The target was a putative acyltransferase from Cytophagales.

Target sequence: MNIQIFEGIPSENLEHAFLIRRIVFIEGQDVPEEDDFDGLDEASMHILAIDENEKAIGTARFRVTEKHKDNSAKKIKLERFAVLEEDRGKKVGQKMVEFSLEQIQKKEEYKTVEMIYLHAQLAAVSLYERCGFKKEGDIFDESGILHYKMILITT

Starting antibody Fv, with the heavy chain (HC) and light chain (LC) each numbered sequentially: VH: QVQLVQSGAEVKKPGASVKVSCRASGYNFTLYYMSWVRQAPGQGLEWMGWIIPYYDRPDYSQKLQGRVTMTTDTSTNTVYMELRTLQSDDTAVYYCARGNPGLRSSDSDYGLDVWGQGTTVTVSS VL: DVVMTQSPLSLPVTLGQPASISCRSSQSLLRGRRNTYLNWFQQGPGQSPRRLIYKVSNRASGVPDRFSGSGSGTDFTLKISRVEAEDVGVYYCMQSVNRPYTFGGGTKVEIK

Modelled complex:
Amino acid sequence: MNIQIFEGIPSENLEHAFLIRRIVFIEGQDVPEEDDFDGLDEASMHILAIDENEKAIGTARFRVTEKHKDNSAKKIKLERFAVLEEDRGKKVGQKMVEFSLEQIQKKEEYKTVEMIYLHAQLAAVSLYERCGFKKEGDIFDESGILHYKMILITT
Amino acid sequence: QVQLVQSGAEVKKPGASVKVSCRASGYNFTLYYMSWVRQAPGQGLEWMGWIIPYYDRPDYSQKLQGRVTMTTDTSTNTVYMELRTLQSDDTAVYYCARGNPGLRSSDSDYGLDVWGQGTTVTVSS
Amino acid sequence: DVVMTQSPLSLPVTLGQPASISCRSSQSLLRGRRNTYLNWFQQGPGQSPRRLIYKVSNRASGVPDRFSGSGSGTDFTLKISRVEAEDVGVYYCMQSVNRPYTFGGGTKVEIK
């Protein structure tokens, strides 16, 4: 399995990421299209997991959501984690989280980041806990699905 | 210039199987869904299911689950529909029809925007 | 399954006159906040169906402007402002919001 990172500009990789999200979220979880396609993809970094047959099987994105006064990155949100049902159980989701954290740690532009966070669907909380995230605050509803905010402090 | 071209008519006996092909041209085959729809003589239209060609991933109507198989050959831009254990009430014209899931909400329509010419399947003893 | 009910089942029309076909669904065809997946098709004698209208009111490419769709929720209408000889055939509505996708029973339009 190969995991790639790319920018949110039009590309074949981005088309495959959108197809996976459509299958998983829109068709599979009845997420409103307008909630998934929120206009933030162009400003995000994207992850694509590709299997041994060169098929895209999982995707994620992350973006800077808060900056310090000097405009450096302060907080990064991980979101849109989607894995095709037939590929679940291959730790694709966990590997994409780990790859994302590694990329954030490596990049000079993210050295100022103090917090990495996400909104976990209830069924995925244990996956993010294995990756070092901790629940913060109370359960909430987002796009008709119950979530916890989960954080990883990087300072 | 978008075209869907289907295989020719078939005559079958009860209990046999039929495999209908649908060759696509003039568009990016992997980014669209392909549905199969059938029409018994003098009757309306019945959606049989779809396939997502990029993943060779079908979803069948519950009525036909267990008797139908849809597959893709991406090297020839062709979708196949196989219907097994044929009975006389499977006599119909079988159509492939393209669906557009879109890349953004403004693009999606999920309608059947381009149709093949149809393949007549006759099941008679 | 979503049940689609068309009326009338048969619609004899005079050339040059308007025609109207009703389609009702057993549940809302709205998905999310914006998209209502109601489609209209025409099937001429001995022909494949062709799409006329998608998402309630959008005309497909090459469809004359005498065809228009309207409606919301569960009630939808296809109108032909002036029927021409080429408009004969069977008209079907279809919902594409929930699988299995389902069609109305059809409305046969013929010149009287």

All structures and effects of sequence changes described here were inferred from computational predictions, not measured.

The first step, LC Arg33Lys in CDR-L1, was predicted to be neutral. Like arginine, lysine formed a salt bridge with target Asp35, lay against target Glu34 and hydrogen-bonded to it through the binder's backbone. Either long cation seemed to suit this acidic patch, and the starting sequence remained the working design.

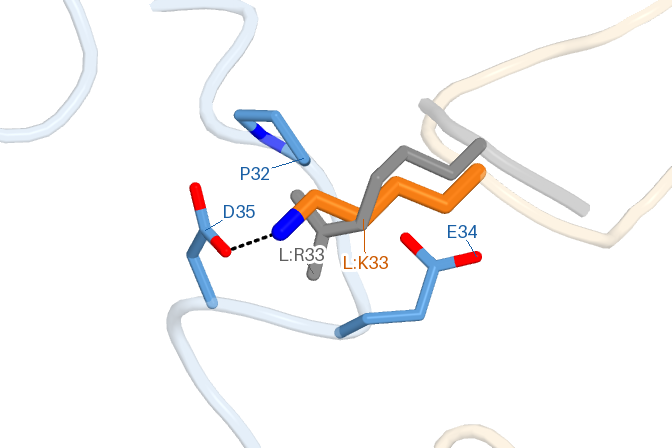
LC Arg33Lys, with the old side chain in gray, the new one in orange, and target Pro32, Glu34 and Asp35 in blue. Throughout, dashed lines are the polar contacts of just the one model drawn; the discussion ignores those that don't recur across predictions.

LC Arg31Tyr, in the same loop, came out level in the prediction and was not kept. Tyrosine preserved the hydrogen bond to the backbone of target Ile26 and added packing against target Ile26 and Glu33. Meanwhile HC Pro101 lost its packing against target Arg22, which may have offset the gain.

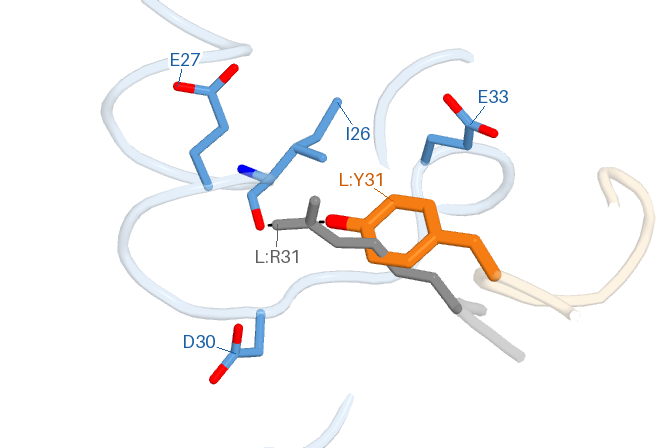
LC Arg31Tyr beside target Ile26, Glu27, Asp30 and Glu33.

LC Arg31Asn was predicted to be deleterious and was dropped. Asparagine made no lasting contact with the target, probably because it was too short to reach the backbone that arginine and tyrosine both engaged. LC Arg33 also lost its hold on target Glu34, and HC Tyr110 stopped packing against target Glu27.

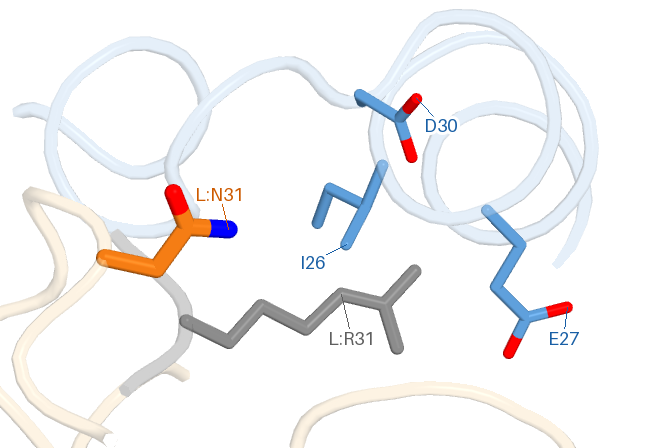
LC Arg31Asn with target Ile26, Glu27 and Asp30.

For HC Tyr55Phe, in CDR-H2, the prediction was neutral, so tyrosine stayed. It had rested against target Leu19, Ile23, Ala56 and Leu84 and hydrogen-bonded to the Ala56 backbone. Phenylalanine gave up Ala56 but reached target Ile20, while HC Tyr54 gained a hydrogen bond to target His16. The hydroxyl looked dispensable on this hydrophobic surface.

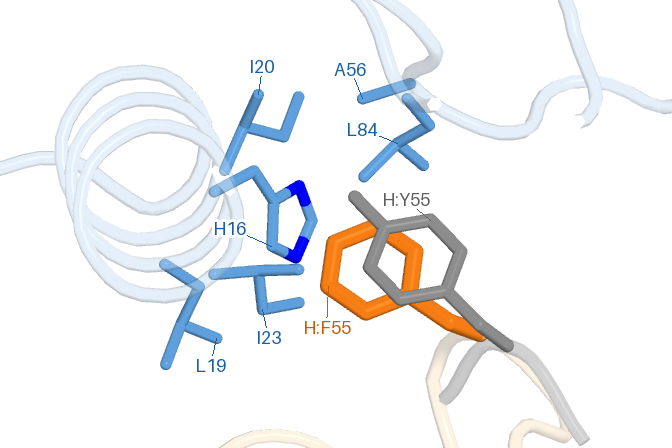
HC Tyr55Phe among target His16, Leu19, Ile20, Ile23, Ala56 and Leu84.

Next door, HC Tyr54Phe came out behind in the prediction and was discarded. The ring still touched target His16 and Lys55, but the hydrogen bonds to target Lys55 and the Ala56 backbone disappeared. Packing against target Arg22 also passed from HC Pro101 to HC Tyr110.

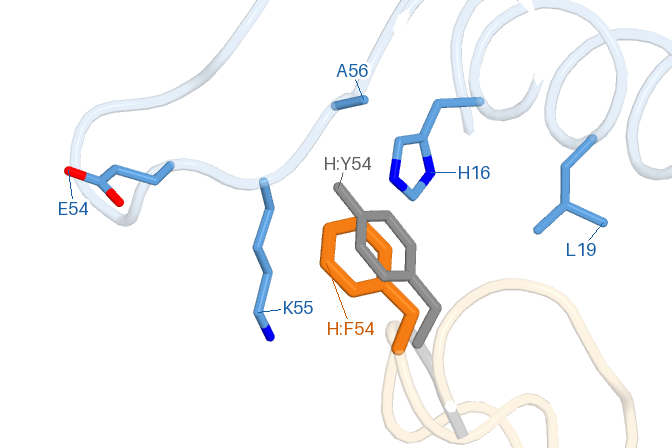
HC Tyr54Phe near target His16, Leu19, Lys55 and Ala56.

HC Tyr54Glu was predicted to make little difference and was not adopted. Glutamate lost the same hydrogen bonds and only grazed target Lys55, while HC Leu31 picked up target His16. Those bonds alone therefore could not explain the phenylalanine result. A negative charge near the lysine may have compensated, but the contacts did not settle the matter.

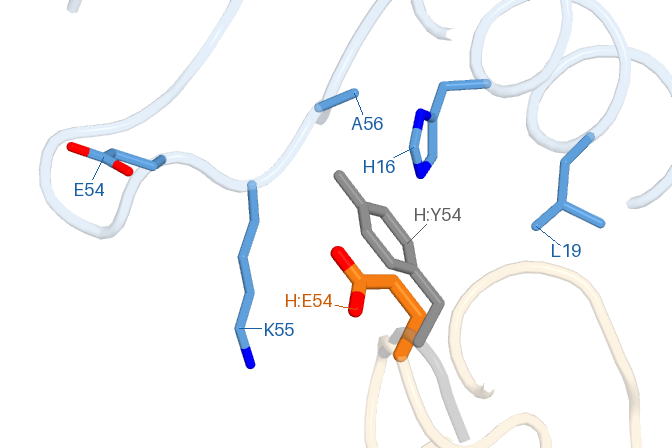
HC Tyr54Glu near target His16, Leu19, Lys55 and Ala56.

HC Tyr55Thr was predicted to be beneficial and entered the working design. Of tyrosine's partners, threonine kept only target Leu84. HC Tyr54 now reached that leucine too, while HC Ile52 lost its packing against target Ile23. Since phenylalanine had been neutral here, removing the ring may have let the loop settle better, although the contacts offered no clear reason for the gain.

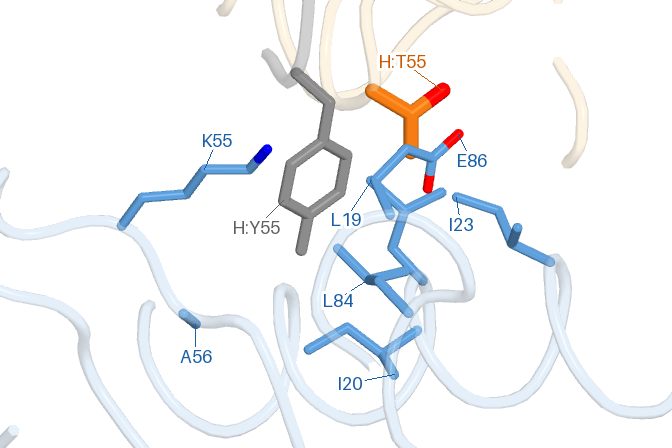
HC Tyr55Thr with target Leu19, Ile23, Ala56, Leu84 and Glu86.

In CDR-H3, HC Pro101Asp came out far behind the new working design in the prediction and was rejected. Proline had lain against target Arg22 and hydrogen-bonded to it through its backbone. Aspartate might seem a natural partner for arginine, yet it held no stable target contact. HC Tyr33 also lost its hydrogen bond to target Glu27, and HC Arg104 came away from target Phe18. New contacts elsewhere, including a bond from HC Ser108 to target Arg22, did not make up the difference. Proline's rigid ring may have been shaping the loop.

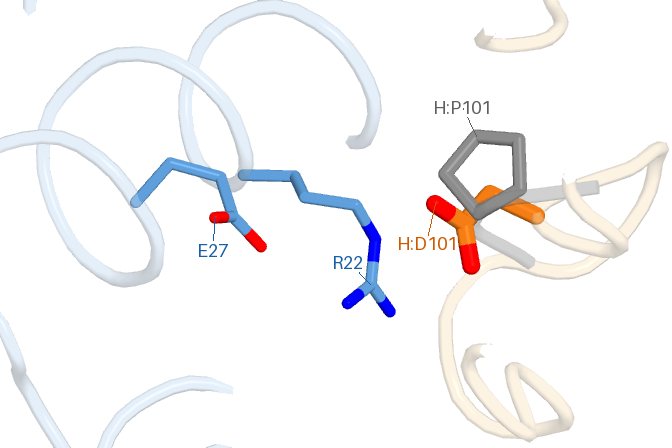
HC Pro101Asp beside target Arg22 and Glu27.

The step to HC Asn28Lys, in CDR-H1, was neutral in the prediction and was not carried forward. Asparagine had only brushed target Glu12, whereas lysine formed a salt bridge with target Glu15. Ion pairs at the rim of an interface compete with water, which may be why this one added so little.

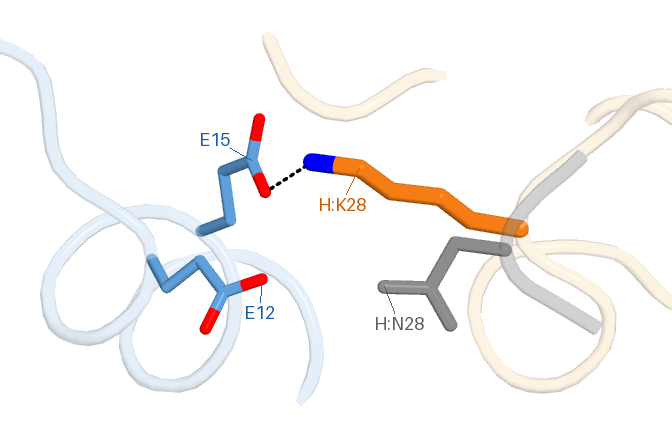
HC Asn28Lys with target Glu12 and Glu15.

Back in CDR-L1, LC Arg34Ser was predicted to be neutral, leaving the working design as it was. Serine kept the backbone hydrogen bond to target Glu34 and exchanged arginine's packing for another hydrogen bond to the same residue. The positive charge was apparently unnecessary here.

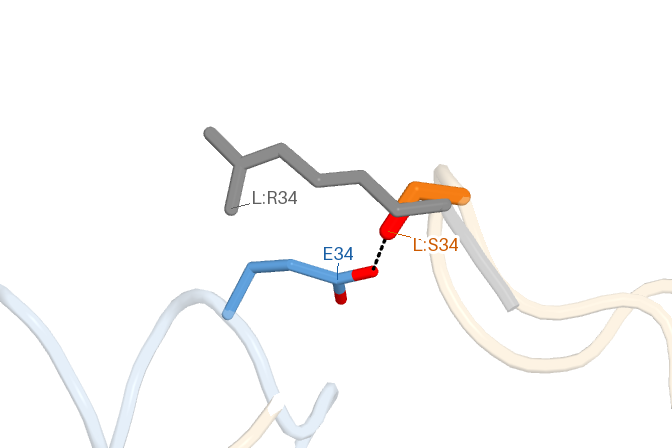
LC Arg34Ser next to target Glu34.

With HC Ile52Tyr, in CDR-H2, the design fell behind in the prediction, and isoleucine was retained. Isoleucine had been only in marginal contact with target Ile23 and Glu27. Tyrosine pressed against both, reached target Leu19 and hydrogen-bonded to Glu27, and HC Thr30 and Trp50 gained contacts too. However, HC Tyr33 lost its bond and packing with target Glu27, and HC Tyr54 lost its backbone bond to target Lys55. The larger ring seemed to displace more useful interactions than it supplied.

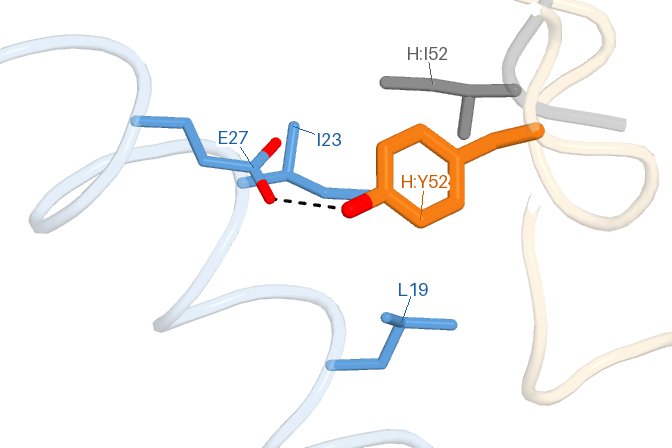
HC Ile52Tyr among target Leu19, Ile23 and Glu27.

LC Arg34Val came out about even in the prediction and was set aside. Valine still touched target Glu34 but lacked the backbone hydrogen bond. Elsewhere, LC Arg33 gained a salt bridge to that glutamate and HC Thr55 reached target Ile23, while HC Tyr33 lost its bond to target Glu27. Together with the serine result, this suggested a tolerant position.

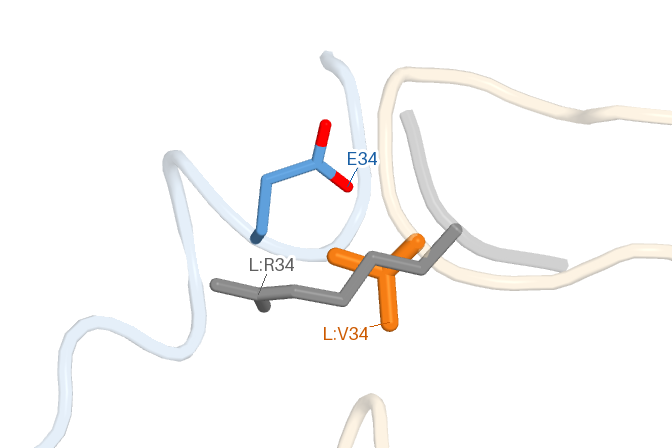
LC Arg34Val next to target Glu34.

HC Leu31Phe, in CDR-H1, came out ahead in the prediction and joined the working design. Leucine had touched only target Glu15, while phenylalanine extended along the helix to target His16 and Leu19 as well. HC Ile52 and Tyr54 gained packing against target Ile23, and HC Trp50 against target Glu27. The broad ring probably covered the helix better and helped seat CDR-H2 beside it.

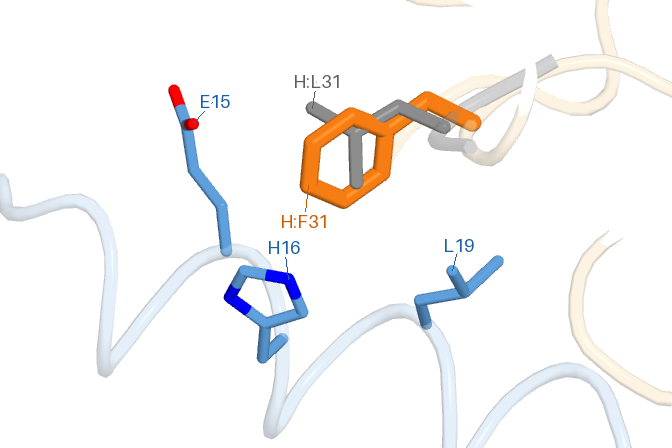
HC Leu31Phe alongside target Glu15, His16 and Leu19.

HC Pro101Glu was predicted to be deleterious, so proline stayed. Glutamate kept the backbone hydrogen bond to target Arg22 but lost the packing and formed no salt bridge. Farther along the loop, HC Arg104 left target Phe18, and HC Ser105 and Ser108 both left target Glu33. Both acidic replacements had thus disturbed other CDR-H3 contacts, consistent with a structural role for proline.

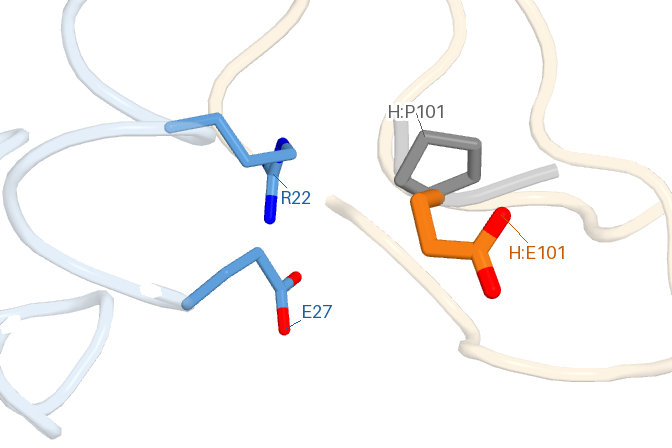
HC Pro101Glu beside target Arg22 and Glu27.

The best design overall was HC Leu31Phe + Tyr55Thr, which came out far ahead of the start in the prediction and had a confidently modelled interface.

Final sequence: VH: QVQLVQSGAEVKKPGASVKVSCRASGYNFTFYYMSWVRQAPGQGLEWMGWIIPYTDRPDYSQKLQGRVTMTTDTSTNTVYMELRTLQSDDTAVYYCARGNPGLRSSDSDYGLDVWGQGTTVTVSS VL: DVVMTQSPLSLPVTLGQPASISCRSSQSLLRGRRNTYLNWFQQGPGQSPRRLIYKVSNRASGVPDRFSGSGSGTDFTLKISRVEAEDVGVYYCMQSVNRPYTFGGGTKVEIK

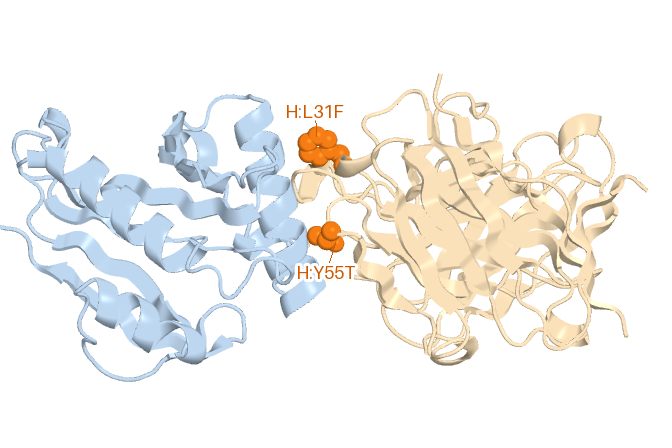
The whole final complex, with the target in pale blue, the binder in pale orange and the side chains changed by HC Leu31Phe + Tyr55Thr as orange spheres.

The predictions favored a binder that covered the target surface around His16, Leu19, Ile23 and Leu84 with well-placed bulk: phenylalanine at HC 31, tyrosine at HC 54, and the smaller isoleucine and threonine at HC 52 and 55. They also favored proline at HC 101, with the CDR-H3 backbone bonding to target Arg22, while HC Tyr33 and Tyr110 bonded to target Glu27. LC 31 did best with a side chain long enough to hydrogen-bond to the backbone of target Ile26. Either arginine or lysine served at LC 33 opposite target Asp35, and LC 34 was permissive. The best design also paired HC Arg57 with target Glu85 and Glu86, and HC Ser108, LC Asn35 and LC Tyr37 with target Glu33, though those positions were never varied.

The changes to avoid, as predicted, were an acid at HC 101, tyrosine at HC 52, phenylalanine at HC 54 and asparagine at LC 31. Extra contacts at the changed residue were not enough to make a change beneficial, and had to be weighed against what its neighbors gained or lost.